Scientist: The binder covers a patch of loops on the target, a Rieske domain-containing protein.

The target sequence is: MKIIKYLSLLACITFIFTSCSKNDDNVRQNEFIPDYQFDTGSLINTNLPQYNDMEFPNNFIILSNTYGINGVVVFYAGGNNYSAFELTDPNHVIRDCSKLTVTGVIATCNCDDAKSYDILTGQPQEGTTGRYGLKRYYVEKTGNIIRVYNN

The starting minibinder is: SLRRRLRLLKNKKFRRKMRRYVRKEFRKTMKRKRKLFRQLKKFYKKPGELEDFYKKLRKQIRSSYEYLYYEYLMNA

How do they meet?

Colleague: Mainly through the binder's second and third helices, which lie against target loops around P34, N65 and I94. The structures and all effects on binding come from prediction, so they are plausible estimates rather than measurements.

Scientist: What does F53R/Q60Y do?

Colleague: That candidate is predicted to bind far worse. Binder F53 rests against target I94, R95 and D96, and binder Q60 hydrogen-bonds to target N65. The mutant has no reliable placement, so neither new side chain's contacts can be read. We keep the starting design.

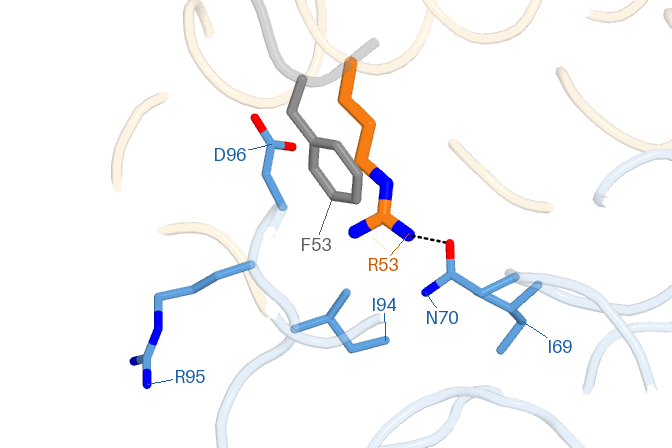
F53R near target I94, R95 and D96, with the old side chain gray, the new one orange and target residues blue. In every panel, a dashed line is a polar contact in that particular model; the text follows the consensus of the predictions, so the two can differ.

Scientist: And Q39E/Y44N/E71K?

Colleague: Predicted affinity is far lower, and the docking is uncertain. Binder Q39 only grazes target P34, but loop residue Y44 hydrogen-bonds to the backbone of target I94, and E71 to target Y51. Shortening Y44 or reversing the charge of E71 could each be costly.

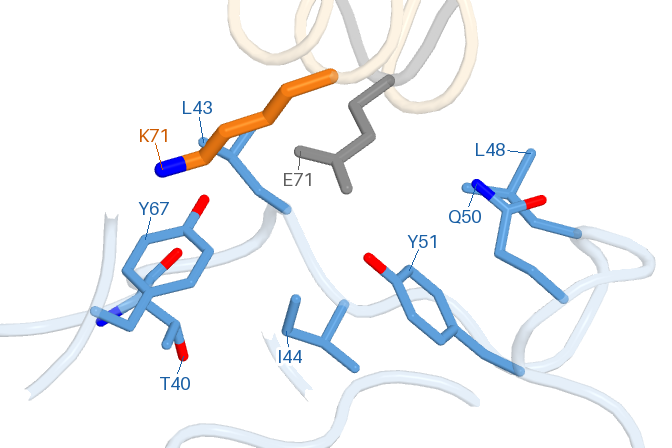
E71K laid onto the earlier pose, near target L43, Y51 and Y67.

Scientist: How about F53L/K56W, in the third helix?

Colleague: It is predicted to bind better and becomes the working design. Binder L53 gives up the phenylalanine's contacts, while W56 trades a salt bridge to target D96 for packing against I69, I94 and D96. The broad ring plausibly suits those isoleucines, though the mutations aren't separated. The pose shifts, and binder K59 now pairs with D96.

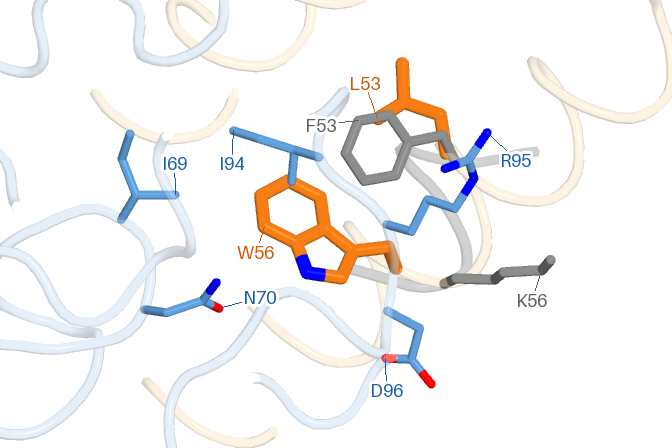
K56W and F53L near target I69, I94 and D96, with the old binder laid onto the new pose.

Scientist: What happens with R32F/L36H/E71P?

Colleague: Predicted binding is far weaker, with no dependable pose. Binder R32 hydrogen-bonds to the backbone of target Q37, L36 nestles against target P34, Y36 and I69, and E71 hydrogen-bonds to target Y67. Histidine may be too polar for that nonpolar cluster, and proline could disrupt the third helix.

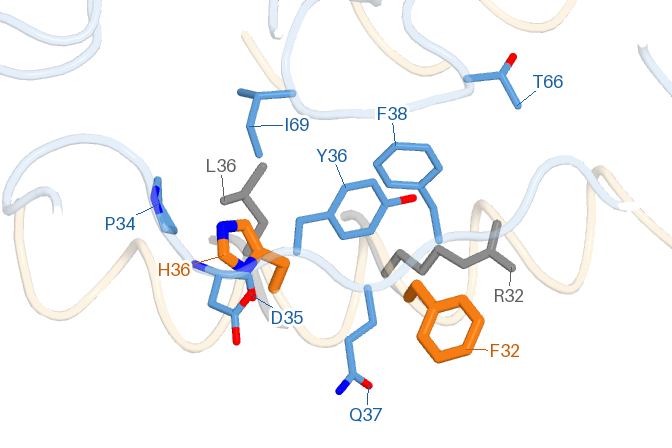
L36H and R32F near target P34, Y36, Q37 and I69.

Scientist: And L36Y/Y44E/E71P?

Colleague: It too is predicted to bind far worse and cannot be placed with confidence. Besides repeating the proline, it enlarges binder L36 and removes the Y44 ring that lies against target V93. Any of these could be responsible.

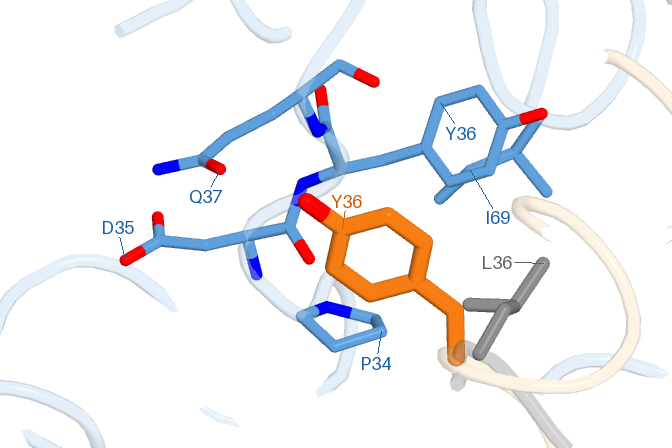
L36Y laid onto the earlier pose, near target P34, Y36 and I69.

Scientist: What about T29V/Q60N/S63E?

Colleague: Predicted affinity is higher, so all three join the working design. Binder V29 packs against target T66, which threonine hardly reached. The shorter N60 keeps hydrogen bonds to target N70 and the I69 backbone. Binder E63 preserves the serine's hydrogen bond to target N65 and adds a salt bridge to K99. Their separate contributions are unknown.

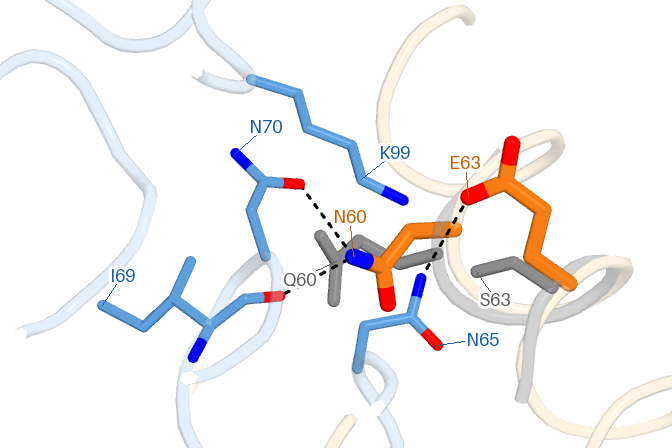
Q60N and S63E near target N65, I69, N70 and K99, with the old binder laid onto the new pose.

Scientist: How does R38K/K59Q/E63R fare?

Colleague: It is predicted to bind worse. Binder position 38 stays out of contact, and Q59 loses the lysine's salt bridge to target D96. Binder R63 pairs with D96 instead, abandoning target N65 and K99. The original charge arrangement seems the better match.

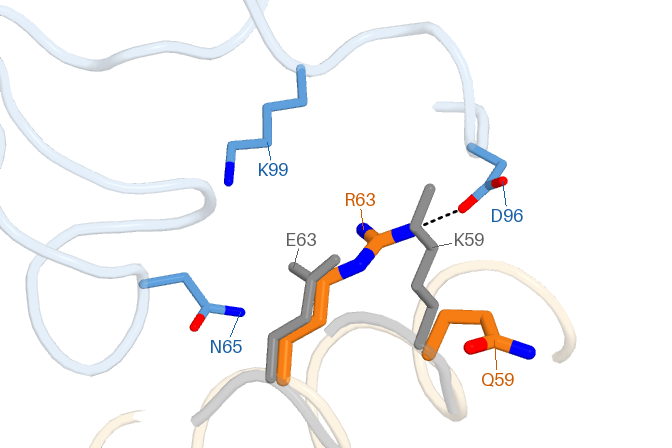
E63R and K59Q near target N65, D96 and K99.

Scientist: And Q39E/K59I/E63D?

Colleague: Predicted affinity falls. Binder E39 loosens against target P34, and I59 cannot pair with target D96. Binder D63 keeps its charge but loses target K99 and scarcely meets N65, perhaps because aspartate is too short.

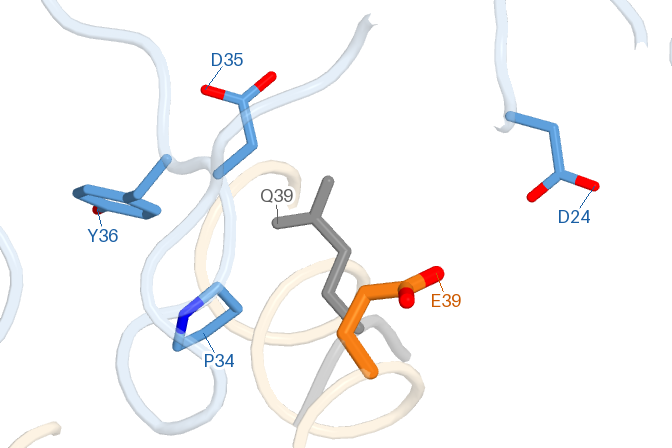
Q39E near target P34, D35 and Y36.

Scientist: What does F37L/S64W do?

Colleague: The prediction is weaker binding. Binder position 37 has no lasting target contact either way. Binder W64 adds packing against target N65 and T66, but binder N60 loses contacts with N65 and the I69 backbone. The large ring may crowd out its neighbour's interactions.

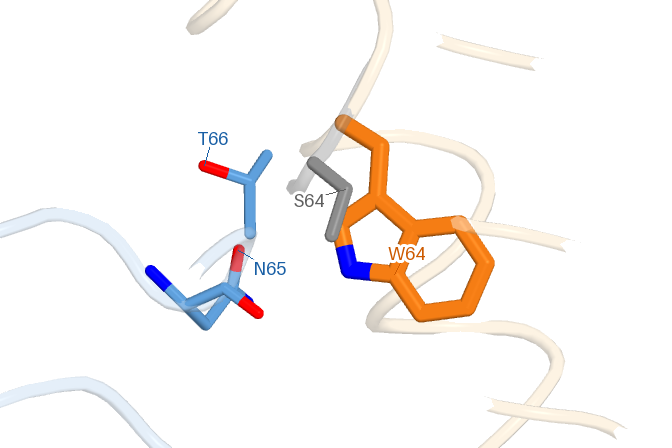
S64W beside target N65 and T66.

Scientist: And K42R/Y67L?

Colleague: That candidate is predicted to bind worse. Binder position 42 stays clear of the target, and L67 lies against target S64 just as the tyrosine does. Binder E63 loses its salt bridge to target K99, but the mutated residues' own contacts don't explain the result.

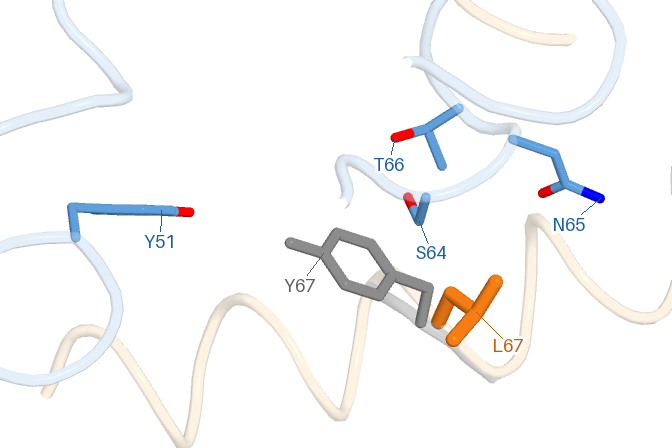
Y67L near target S64, N65 and T66.

Scientist: What about F43K alone?

Colleague: Predicted affinity rises, and K43 enters the working design. Binder F43 lies against target R28 and the stretch from E31 to P34. Lysine exchanges that packing for a hydrogen bond to the E31 backbone, and binder S64 settles against target N65 and T66. This largely polar edge of the site may prefer a flexible hydrogen-bond donor to an aromatic ring.

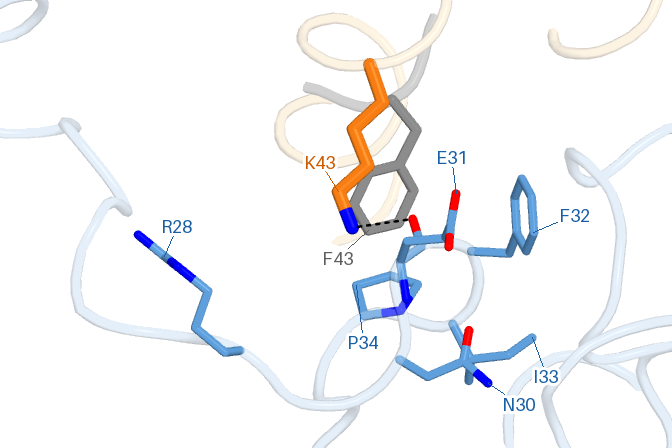
F43K near target R28, E31, F32 and P34.

Scientist: How does E49D/S64V compare?

Colleague: It is predicted to bind worse. Binder D49 no longer reaches target V93. Binder V64 still touches target N65, but loses the serine's backbone hydrogen bond to it and its packing against T66. A branched side chain may fit poorly so close to that loop.

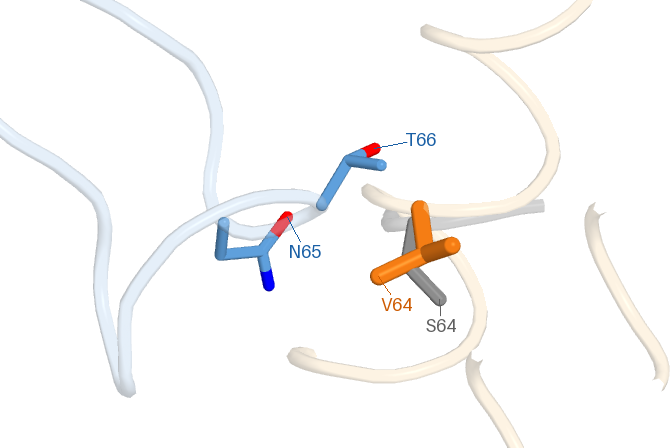
S64V beside target N65 and T66.

Scientist: And R32A/E49D?

Colleague: Predicted affinity is about the same, so the working design stays. Binder A32 still touches target Y36 but loses F38 and a hydrogen bond to the T66 backbone. The pose shifts, and D49 again misses target V93. Since E49D is tolerated here, S64V seems the likelier cause of the previous drop.

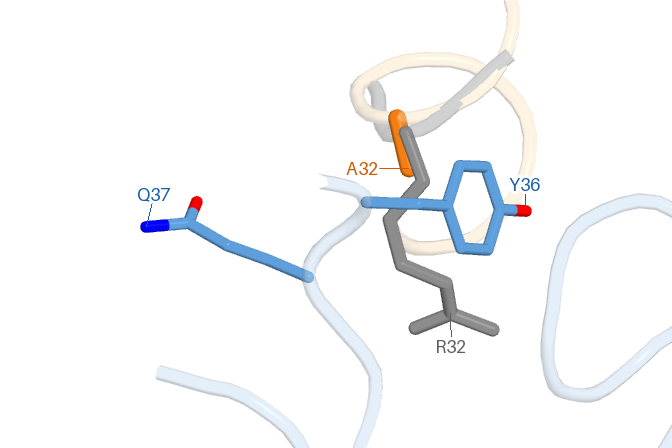
R32A near target Y36 and Q37, with the old binder laid onto the new pose.

Scientist: What does Y67G do?

Colleague: Predicted binding hardly changes, and we keep the tyrosine. Binder Y67 packs against target S64, whereas glycine only brushes S64 and T66. The ring appears dispensable, so its loss alone is an unlikely explanation for K42R/Y67L.

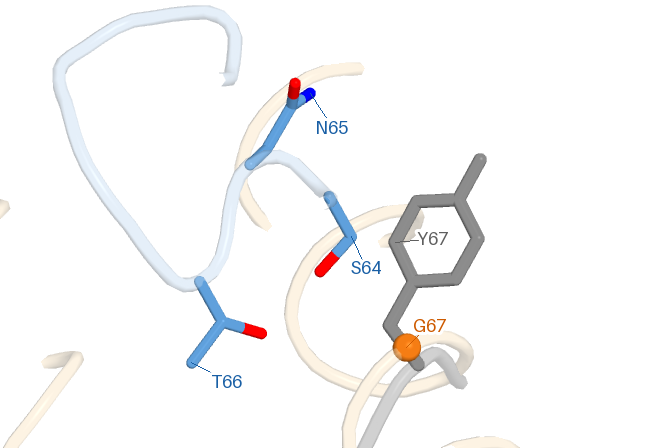
Y67G near target S64, N65 and T66.

Scientist: And R32A by itself?

Colleague: Predicted affinity is essentially unchanged. Binder A32 again loses target F38 and T66, while neighbouring K33 gains packing against target Y36 and a hydrogen bond to the I69 backbone, which may compensate. The working design keeps R32.

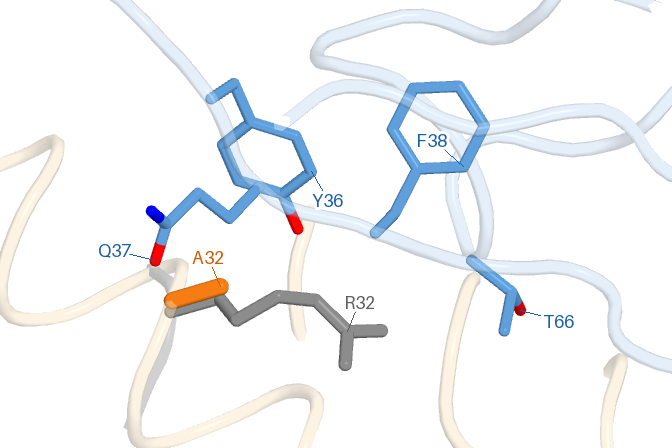
R32A near target Y36, F38 and T66.

Scientist: What if they are combined, as R32A/Y67G?

Colleague: It is predicted to bind about equally well. Binder A32 retains target Y36, G67 skims the target's S64 loop, and K33 makes the same extra contacts. Removing both long side chains brings no clear cost or benefit.

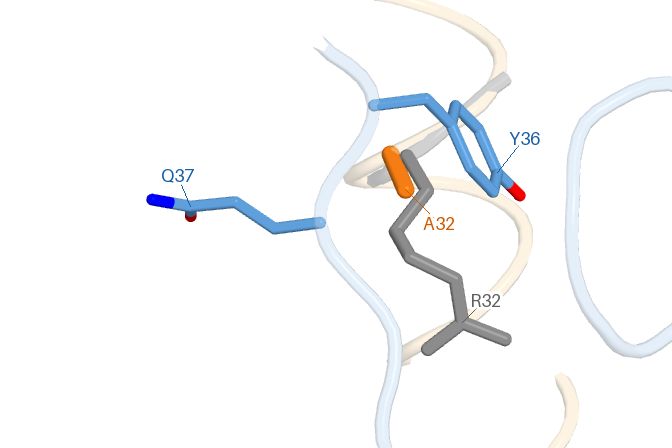
R32A near target Y36 and Q37, with the old binder laid onto the new pose.

Scientist: How about R32A/E49D/Y70M?

Colleague: Predicted affinity stays level, and nothing carries forward. Binder A32 behaves as before, and position 70 has no persistent target contact with either side chain. In a shifted pose, binder D49 swaps target V93 for a salt bridge to R95, with no net gain.

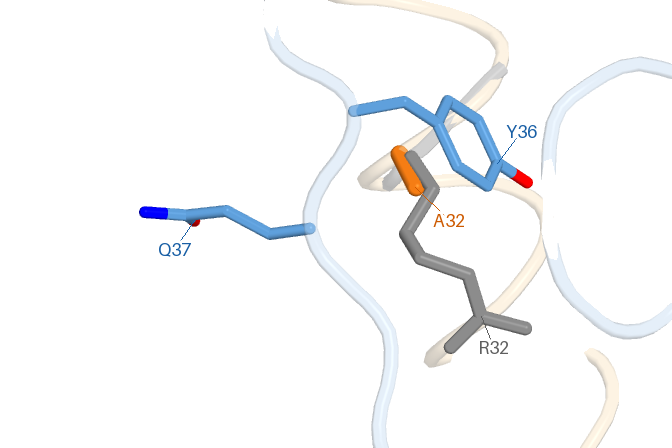
R32A beside target Y36 and Q37, with the old binder overlaid on the new pose.

Scientist: And V29Y/L36I/N60S?

Colleague: It is predicted to bind far worse. Binder Y29 still meets target T66, and I36 still meets target P34, Y36 and I69. Binder S60 hydrogen-bonds to target N65 but loses N70 and the I69 backbone. That loss is a plausible cause, though the altered shapes at 29 and 36 could also matter.

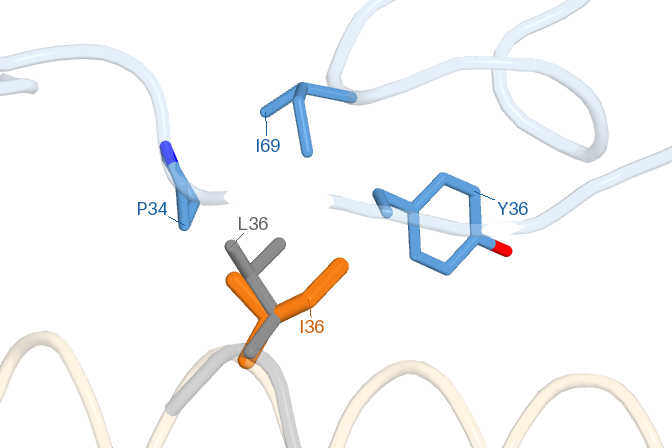
L36I beside target P34, Y36 and I69.

Scientist: Which design comes out best overall?

Colleague: The one carrying T29V/F43K/F53L/K56W/Q60N/S63E. It is predicted to bind far better than the start, with a confidently modelled interface.

Its sequence is: SLRRRLRLLKNKKFRRKMRRYVRKEFRKVMKRKRKLFRQLKKKYKKPGELEDLYKWLRKNIRESYEYLYYEYLMNA

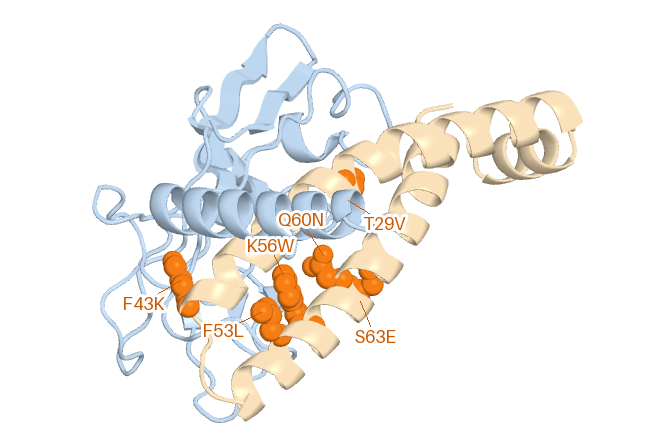
The final complex, with the target pale blue, the binder pale orange and side chains that differ from the start as orange spheres.

Scientist: So what does this target want from a binder?

Colleague: The predictions favor nonpolar packing bordered by hydrogen bonds to its loops. Binder L36 covers target P34, Y36 and I69, binder V29 meets T66, and binder L40, Y44 and W56 gather around I94, with the tryptophan also reaching I69 and N70. For polar contacts, they favor binder N60 against target N65, I69 and N70, a small serine at 64, glutamate at 63 near target N65, and lysines at 43 and 59, facing the target's E31 backbone and D96.

Binder positions 32, 49 and 67 look more forgiving. Changes to avoid include replacing L36 or Y44, putting bulky or branched residues at 64, tyrosine or serine at 60, proline or lysine at 71, and disturbing the charge or reach of 59 and 63. Those warnings all come from combined mutations, so each is an inference. The clearest isolated gain in predicted affinity is lysine in place of phenylalanine at binder position 43.